# Designing a nanobody against an archaeal Lrp/AsnC regulator

The target was an archaeal transcriptional regulator of the Lrp/AsnC family, or possibly one domain of it.

Target sequence: MITCYVLINVESKHEEQVFKELYALKEVEGIQEVFGQYDIIIKTSAENITTLRKQVIEKIRGVRGVLHSTTLITAEGGR

Starting nanobody (VHH): QVQLQQSGGGLVQAGGSLRLSCAASGRTSDILYAGWFRQAPGKEREFVGGINLLIGELTYADSVRGRFTISRDDAKATVYLQMNSLKPEDTAVYYCATKIWVLKSRPRPLNTIWGQGTQVTVSS

Structure prediction before any mutation:
Amino acid sequence: MITCYVLINVESKHEEQVFKELYALKEVEGIQEVFGQYDIIIKTSAENITTLRKQVIEKIRGVRGVLHSTTLITAEGGR
Amino acid sequence: QVQLQQSGGGLVQAGGSLRLSCAASGRTSDILYAGWFRQAPGKEREFVGGINLLIGELTYADSVRGRFTISRDDAKATVYLQMNSLKPEDTAVYYCATKIWVLKSRPRPLNTIWGQGTQVTVSS
């Protein structure tokens, strides 16, 4: 298992809707609104990078109002 | 489960400096973001600056950029606001705030945890 953090920018006026849709995704283990360069941070896990991209990142980017996402992967936190 | 205790503050002359502290206790591993806000009498609470504890990103409001500095001590679960070159318009109650994870394994209604507030008064 790889622990991953996804940092998300959201289109103006879509913040609440995006938060709710992201929280509803089963792959999302944790979520929070933040201040600064990013709007939302997601905590998730995947078995490998291919699974992460196909099963998590594509779903996140498919939510209407998600402008941009950046993924951070922690090799030691994945247990 | 996260509690915040603020310290520092007080009265200082214009041009002076103060350092505010915000110490967290409880489930501090759940904290992912920390920030400082302020509220002057008759005004809305405004963002001062913050730190993304996951990536170390610092953000400051334009009104304080270059004068205020945020730092952290992870061992003490504490965030600091160093305020330099203080002006009378910086007079306010300063609040620290944290964002904690909304976890599916332990869903909670809490989005932001606030400290108790610290008065900063800058005399001319």

The site centred on the target strand E29–E33 and the following loop, which carries F35. The nanobody's CDR3 formed backbone hydrogen bonds along the strand and reached the target's helical Y23, while CDR1, CDR2 and two framework phenylalanines met the loop.

Structures and binding effects alike came from a model that predicts and rates interfaces, not from measurement. Numbering is sequential along each chain, and residues are the nanobody's unless labelled as the target's. Each round mutated the template, meaning the best design so far.

## Round 1: K99E and I100V

These CDR3 mutations were expected to reduce affinity sharply. K99 had rested against target Q32 and F35, and the I100 backbone had hydrogen-bonded to target Q32. The mutant could not be placed reliably. Reversing a charge near the target's acidic E33 may have contributed.

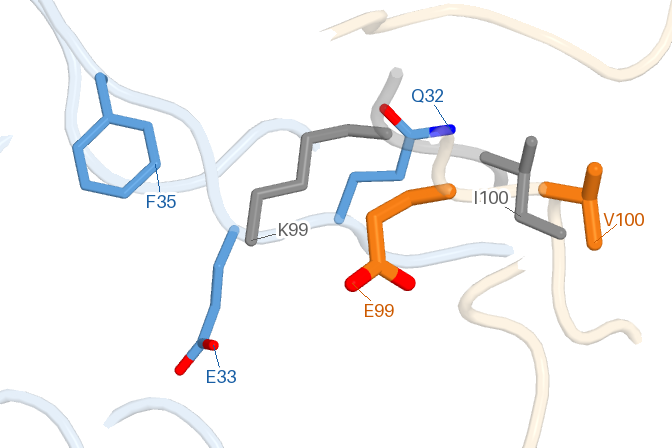
K99E and I100V beside target Q32, E33 and F35, with old side chains gray, new ones orange and target residues blue. In every panel, a dashed line is a polar contact in that particular model; the discussion ignores those that don't recur across predictions.

## Round 2: L32F and I100Q

L32F in CDR1 with I100Q in CDR3 was predicted to be strongly deleterious. Both original residues had touched target Q32, and no dependable binding geometry remained. A rigid ring might have crowded position 32, or position 100 might have needed a nonpolar side chain.

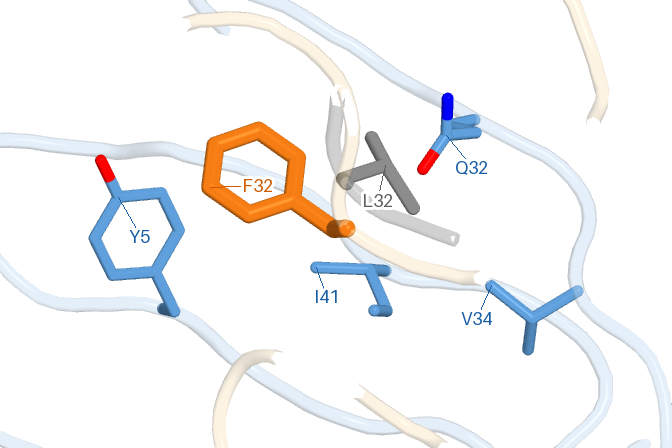
L32F with target Y5, Q32, V34 and I41.

## Round 3: N52F and W101Y

This pair was far inferior by the score. N52 in CDR2 had only grazed target L7 and I41, but W101 in CDR3 had covered target Y5, G30, I31 and I41–K43. The new complex was uncertain, though tyrosine's smaller ring plausibly covered that broad patch less well.

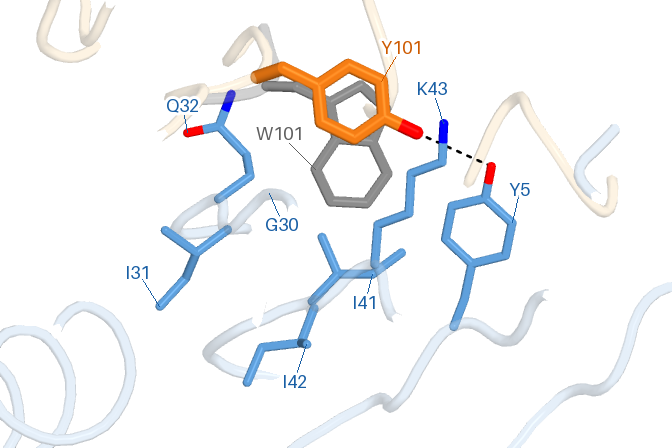
W101Y with target Y5, G30–Q32 and I41–K43.

## Round 4: Y33F and T59A

Y33F in CDR1 with T59A in CDR2 was expected to enhance affinity, and both entered the template. F33 gave up tyrosine's hydrogen bond to the target F35 backbone but stayed against target V34 and F35. A59 largely withdrew from target G36. Elsewhere, L32 gained contact with target V34, and L54 with target I41. Better nonpolar packing may have outweighed the lost bond, although neither mutation was tested alone.

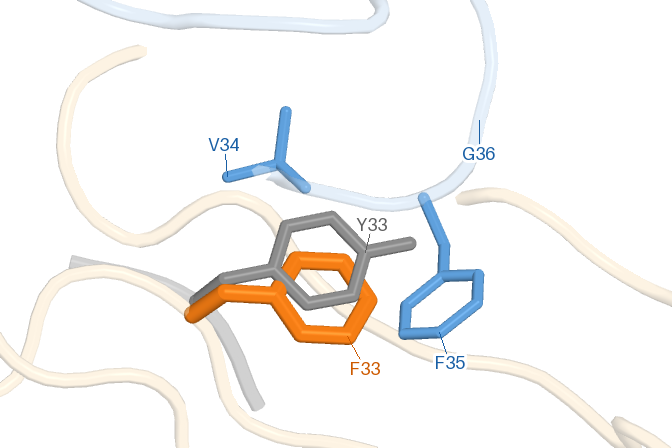
Y33F beside target V34, F35 and G36.

## Round 5: L54W and L103M

A large loss of affinity was predicted for L54W with L103M. L54 in CDR2 had sat against target Y5 and I41, whereas L103 in CDR3 had merely brushed target E29 and G30. No convincing arrangement emerged, perhaps because tryptophan was too bulky for leucine's place.

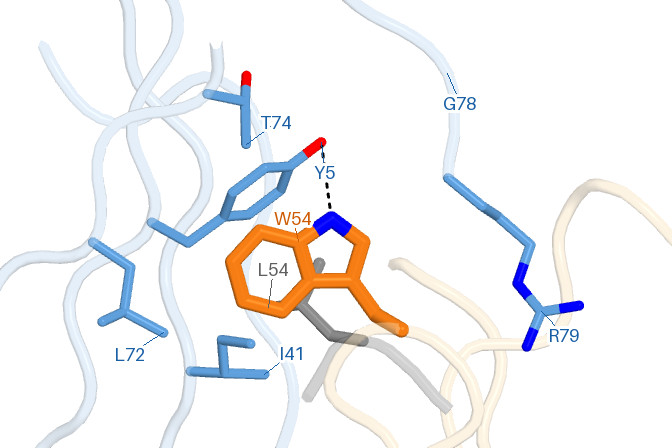
L54W with target Y5, I41, L72 and nearby residues.

## Round 6: L32Y and A59G

Together, L32Y and A59G were predicted to be highly deleterious. L32 had nestled among target Q32, V34 and I41, while A59 had made little contact. The mutant's placement was unresolved. As in round 2, an aromatic ring may have fitted poorly at position 32, though glycine could also have loosened CDR2.

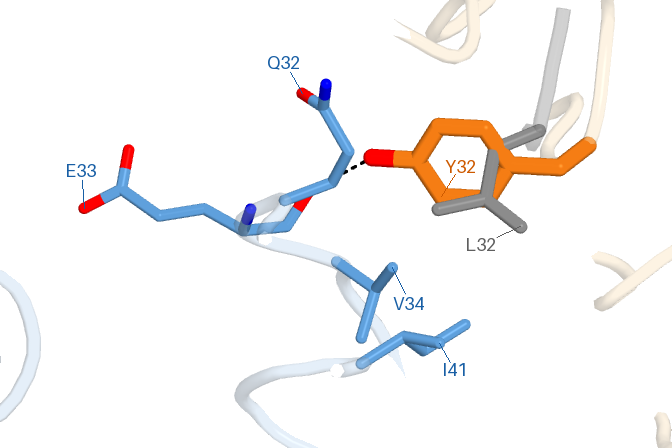
L32Y with target Q32, E33, V34 and I41.

## Round 7: L54S and V102K

By the score, this combination was greatly inferior. L54 had contacted target Y5 and I41, and V102 in CDR3 had contacted target Y23 and I31. The new contacts could not be trusted, but both mutations put polar groups where hydrophobic packing had been, a likely cost.

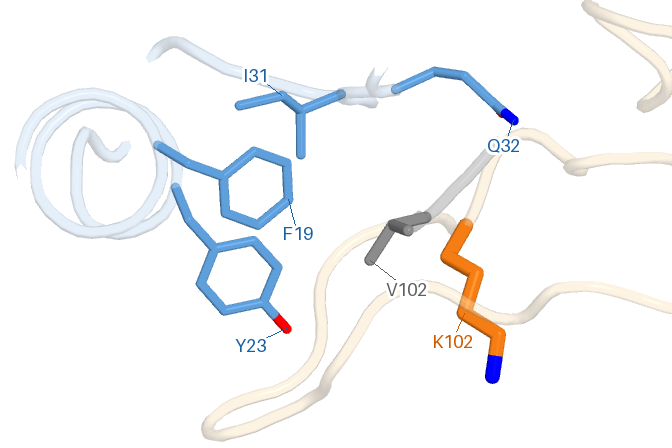
V102K with target F19, Y23, I31 and Q32.

## Round 8: I55A and R106Y

I55A with R106Y was expected to weaken binding substantially. I55 in CDR2 had leaned on target L7 and Y38, while R106 in CDR3 had no lasting target contact. The prediction settled on no reliable complex. Alanine may have left a hydrophobic gap, although an effect on CDR3 shape was also possible.

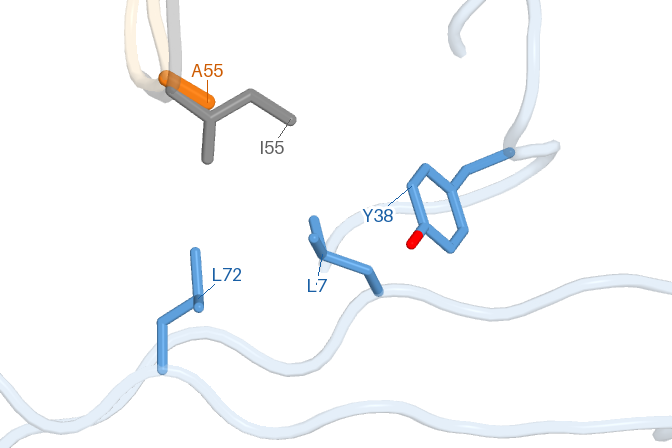
I55A with target L7, Y38 and L72.

## Round 9: A59T and I100L

These mutations were predicted to be strongly beneficial and joined F33 in the template. Restoring T59 recovered packing against target G36, which E57 now also touched. L100 kept the backbone hydrogen bond to target Q32. Leucine branches farther from the backbone than isoleucine and may have suited the loop better, but the contacts did not fully explain so large a gain.

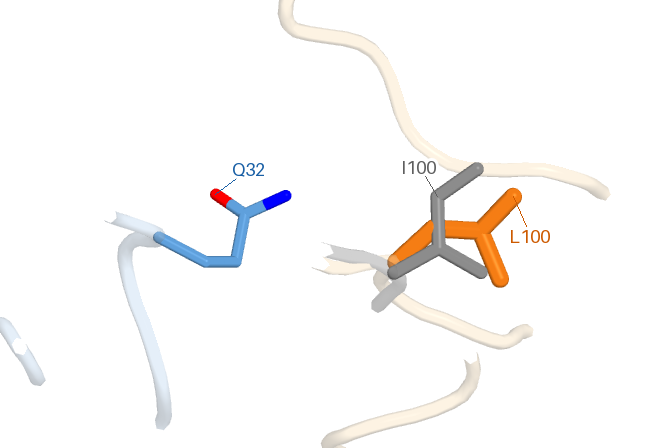
I100L beside target Q32.

## Round 10: F33Y and P107H

Against the new template, F33Y with P107H was far inferior by the score. Y33 still met target V34 and F35, and CDR3 position 107 made no steady target contact before or after. However, framework F37 lost target F35, and K104 lost its hydrogen bond to the target V28 backbone. The added hydroxyl or the loss of proline's rigidity could have shifted the fit.

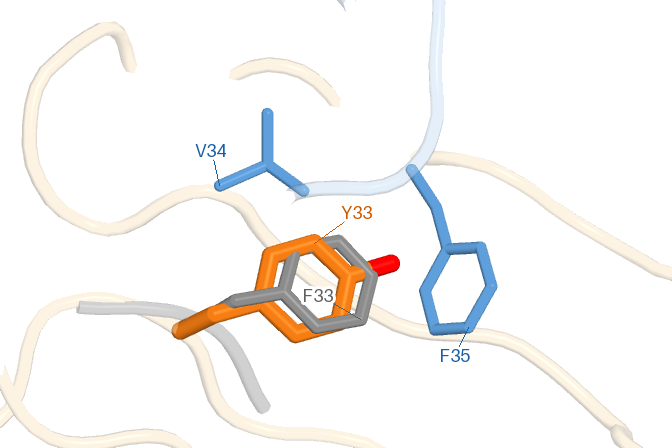
F33Y beside target V34 and F35.

## Round 11: E57Q and L103I

Predicted affinity fell steeply with E57Q and L103I. E57 in CDR2 had touched target G36 and Q37, bonding to the latter's backbone. Q57 still hydrogen-bonded to target Q37 but lost target G36. I103 remained peripheral, while K104 lost its bond to target V28. A carboxylate may have suited the target loop better, or isoleucine may have disturbed CDR3.

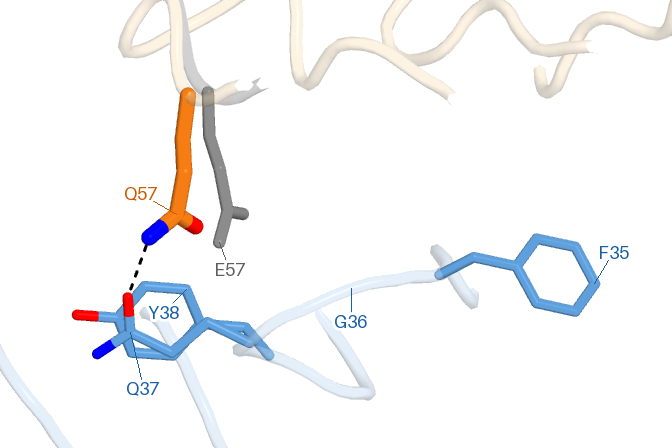
E57Q with target F35, G36, Q37 and Y38.

## Round 12: K99Q and L103T

This CDR3 pair was expected to reduce affinity greatly. Q99 kept target Q32 but lost target E33 and F35. The T103 backbone gained a hydrogen bond to target Y23, and R108 formed a salt bridge with target E16. Meanwhile, L32, I55 and K104 lost contacts with target V34, L7 and L25, respectively. The new interactions apparently did not repay those losses.

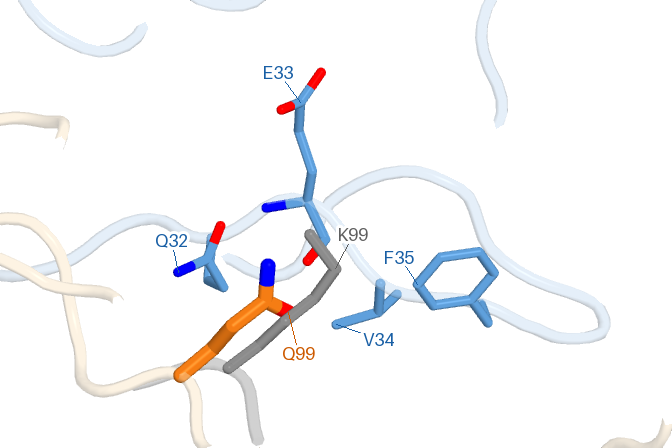
K99Q with target Q32, E33, V34 and F35.

## Round 13: F33Y and L100D

F33Y with L100D was predicted to be severely deleterious. Y33 retained its packing, but D100 lost the backbone hydrogen bond to target Q32. F47 also parted from target F35, and L54 from target I41. Aspartate may have displaced CDR3, since a side chain can matter even where the backbone makes the contact. F33Y could also have contributed.

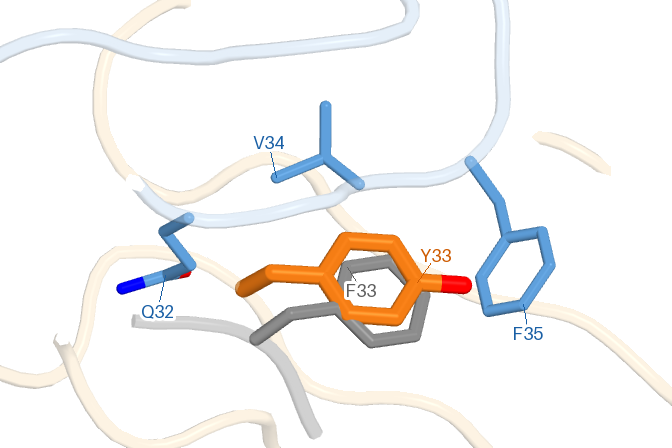
F33Y with target Q32, V34 and F35.

## Round 14: E57D and V102A

Shortening these two side chains gave a much inferior score. D57 scarcely reached target Q37 and no longer bonded to its backbone. A102 preserved its backbone pairing and packing with target I31 but lost target Y23. Elsewhere, I55 lost target L7. Reach probably mattered at one or both mutated positions.

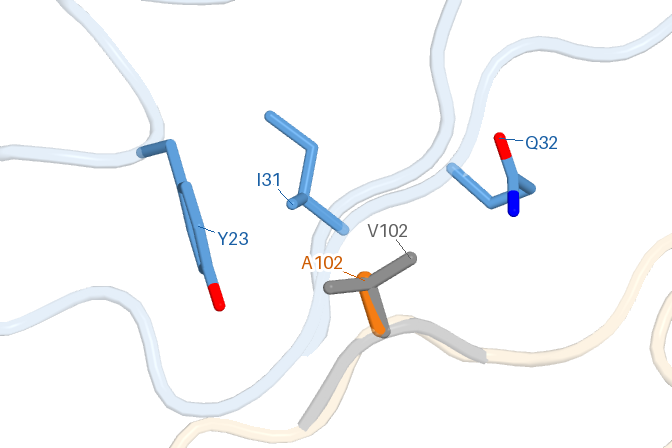
V102A with target Y23, I31 and Q32.

## Round 15: V102S and L103T

Affinity was expected to drop markedly with V102S and L103T. S102 added a hydrogen bond to target I31 but lost target Y23. As in round 12, T103 bonded to target Y23 and R108 formed salt bridges, here with target E16 and E33. K104 lost its packing against target Y23 and its bonds to target L25 and V28. Extra polar contacts again seemed a poor trade for the existing fit.

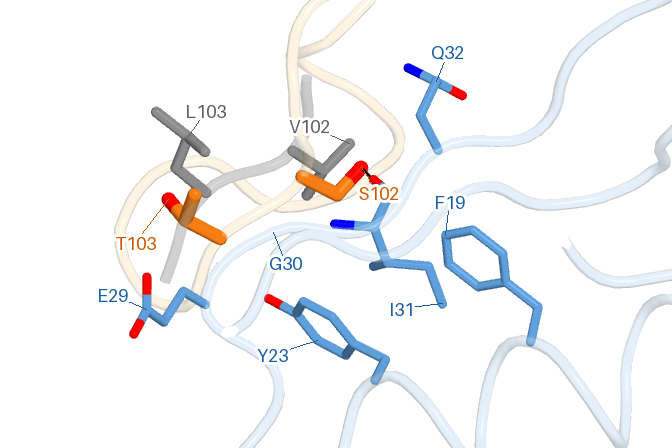
V102S and L103T with target F19, Y23 and E29–Q32.

## Round 16: V102I and L110P

These CDR3 mutations were predicted to be beneficial, and the template took both. I102 kept valine's contacts with target Y23 and I31 and also reached target F19, suggesting that its extra carbon filled hydrophobic space. Position 110 had no persistent target contact before or after, but proline may have stiffened the loop, so the credit could not be divided.

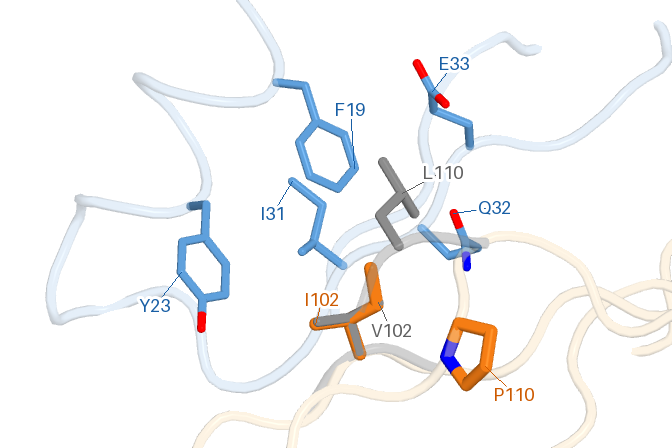
V102I and L110P with target F19, Y23 and I31–E33.

## Round 17: T59L and K104R

T59L with K104R was predicted to be roughly neutral, leaving the template unchanged. L59 gained target F35, while F37 and F47 lost it and F33 lost target V34. R104 preserved lysine's hydrogen bonds but not its packing against target Y23 and V28. Gains and losses may have cancelled.

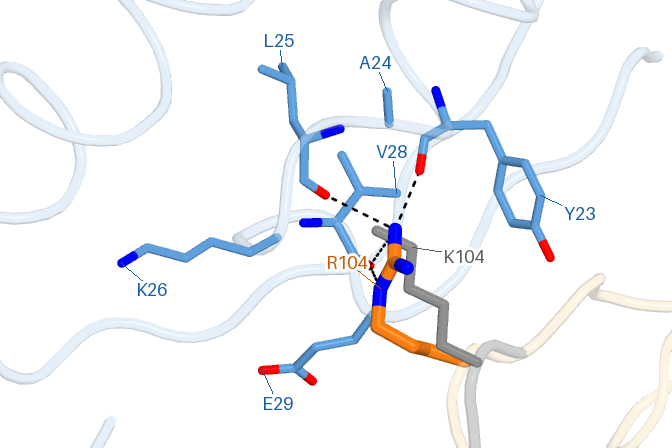
K104R with target Y23–K26, V28 and E29.

## The final design and what the target favored

The best design came from round 16. It carried Y33F, I100L, V102I and L110P and was far superior to the start by the score, with a confidently predicted interface.

Final nanobody: QVQLQQSGGGLVQAGGSLRLSCAASGRTSDILFAGWFRQAPGKEREFVGGINLLIGELTYADSVRGRFTISRDDAKATVYLQMNSLKPEDTAVYYCATKLWILKSRPRPPNTIWGQGTQVTVSS

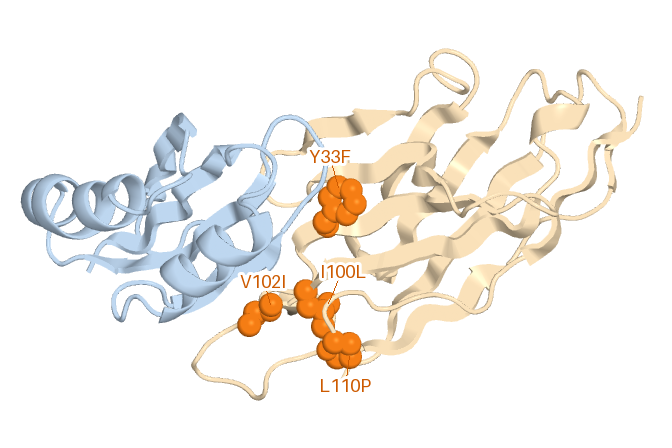
The final complex, with the target pale blue, the nanobody pale orange and side chains that differ from the start as orange spheres.

Because mutations came in pairs, preferences at single positions remained inferences. The predictions favored a CDR3 whose backbone bonded to the target strand through L100, I102 and K104. W101 supplied a broad aromatic face, I102 packed among target F19, Y23 and I31, and a long basic side chain at 104 bonded to the backbone of target Y23, L25 and V28. K99 lay beside target Q32 and E33.

Around target F35, the predictions favored the nonpolar rings of F33, F37 and F47. Nearby, they favored medium-sized aliphatic residues at 32, 54 and 55, with E57 reaching the target Q37 backbone and T59 against target G36. They disfavored designs with aromatic bulk at 32 or 54, smaller side chains at 54, 55, 57, 101 or 102, polar residues at 100 or 102, or loss of the original charge at 57 or 99.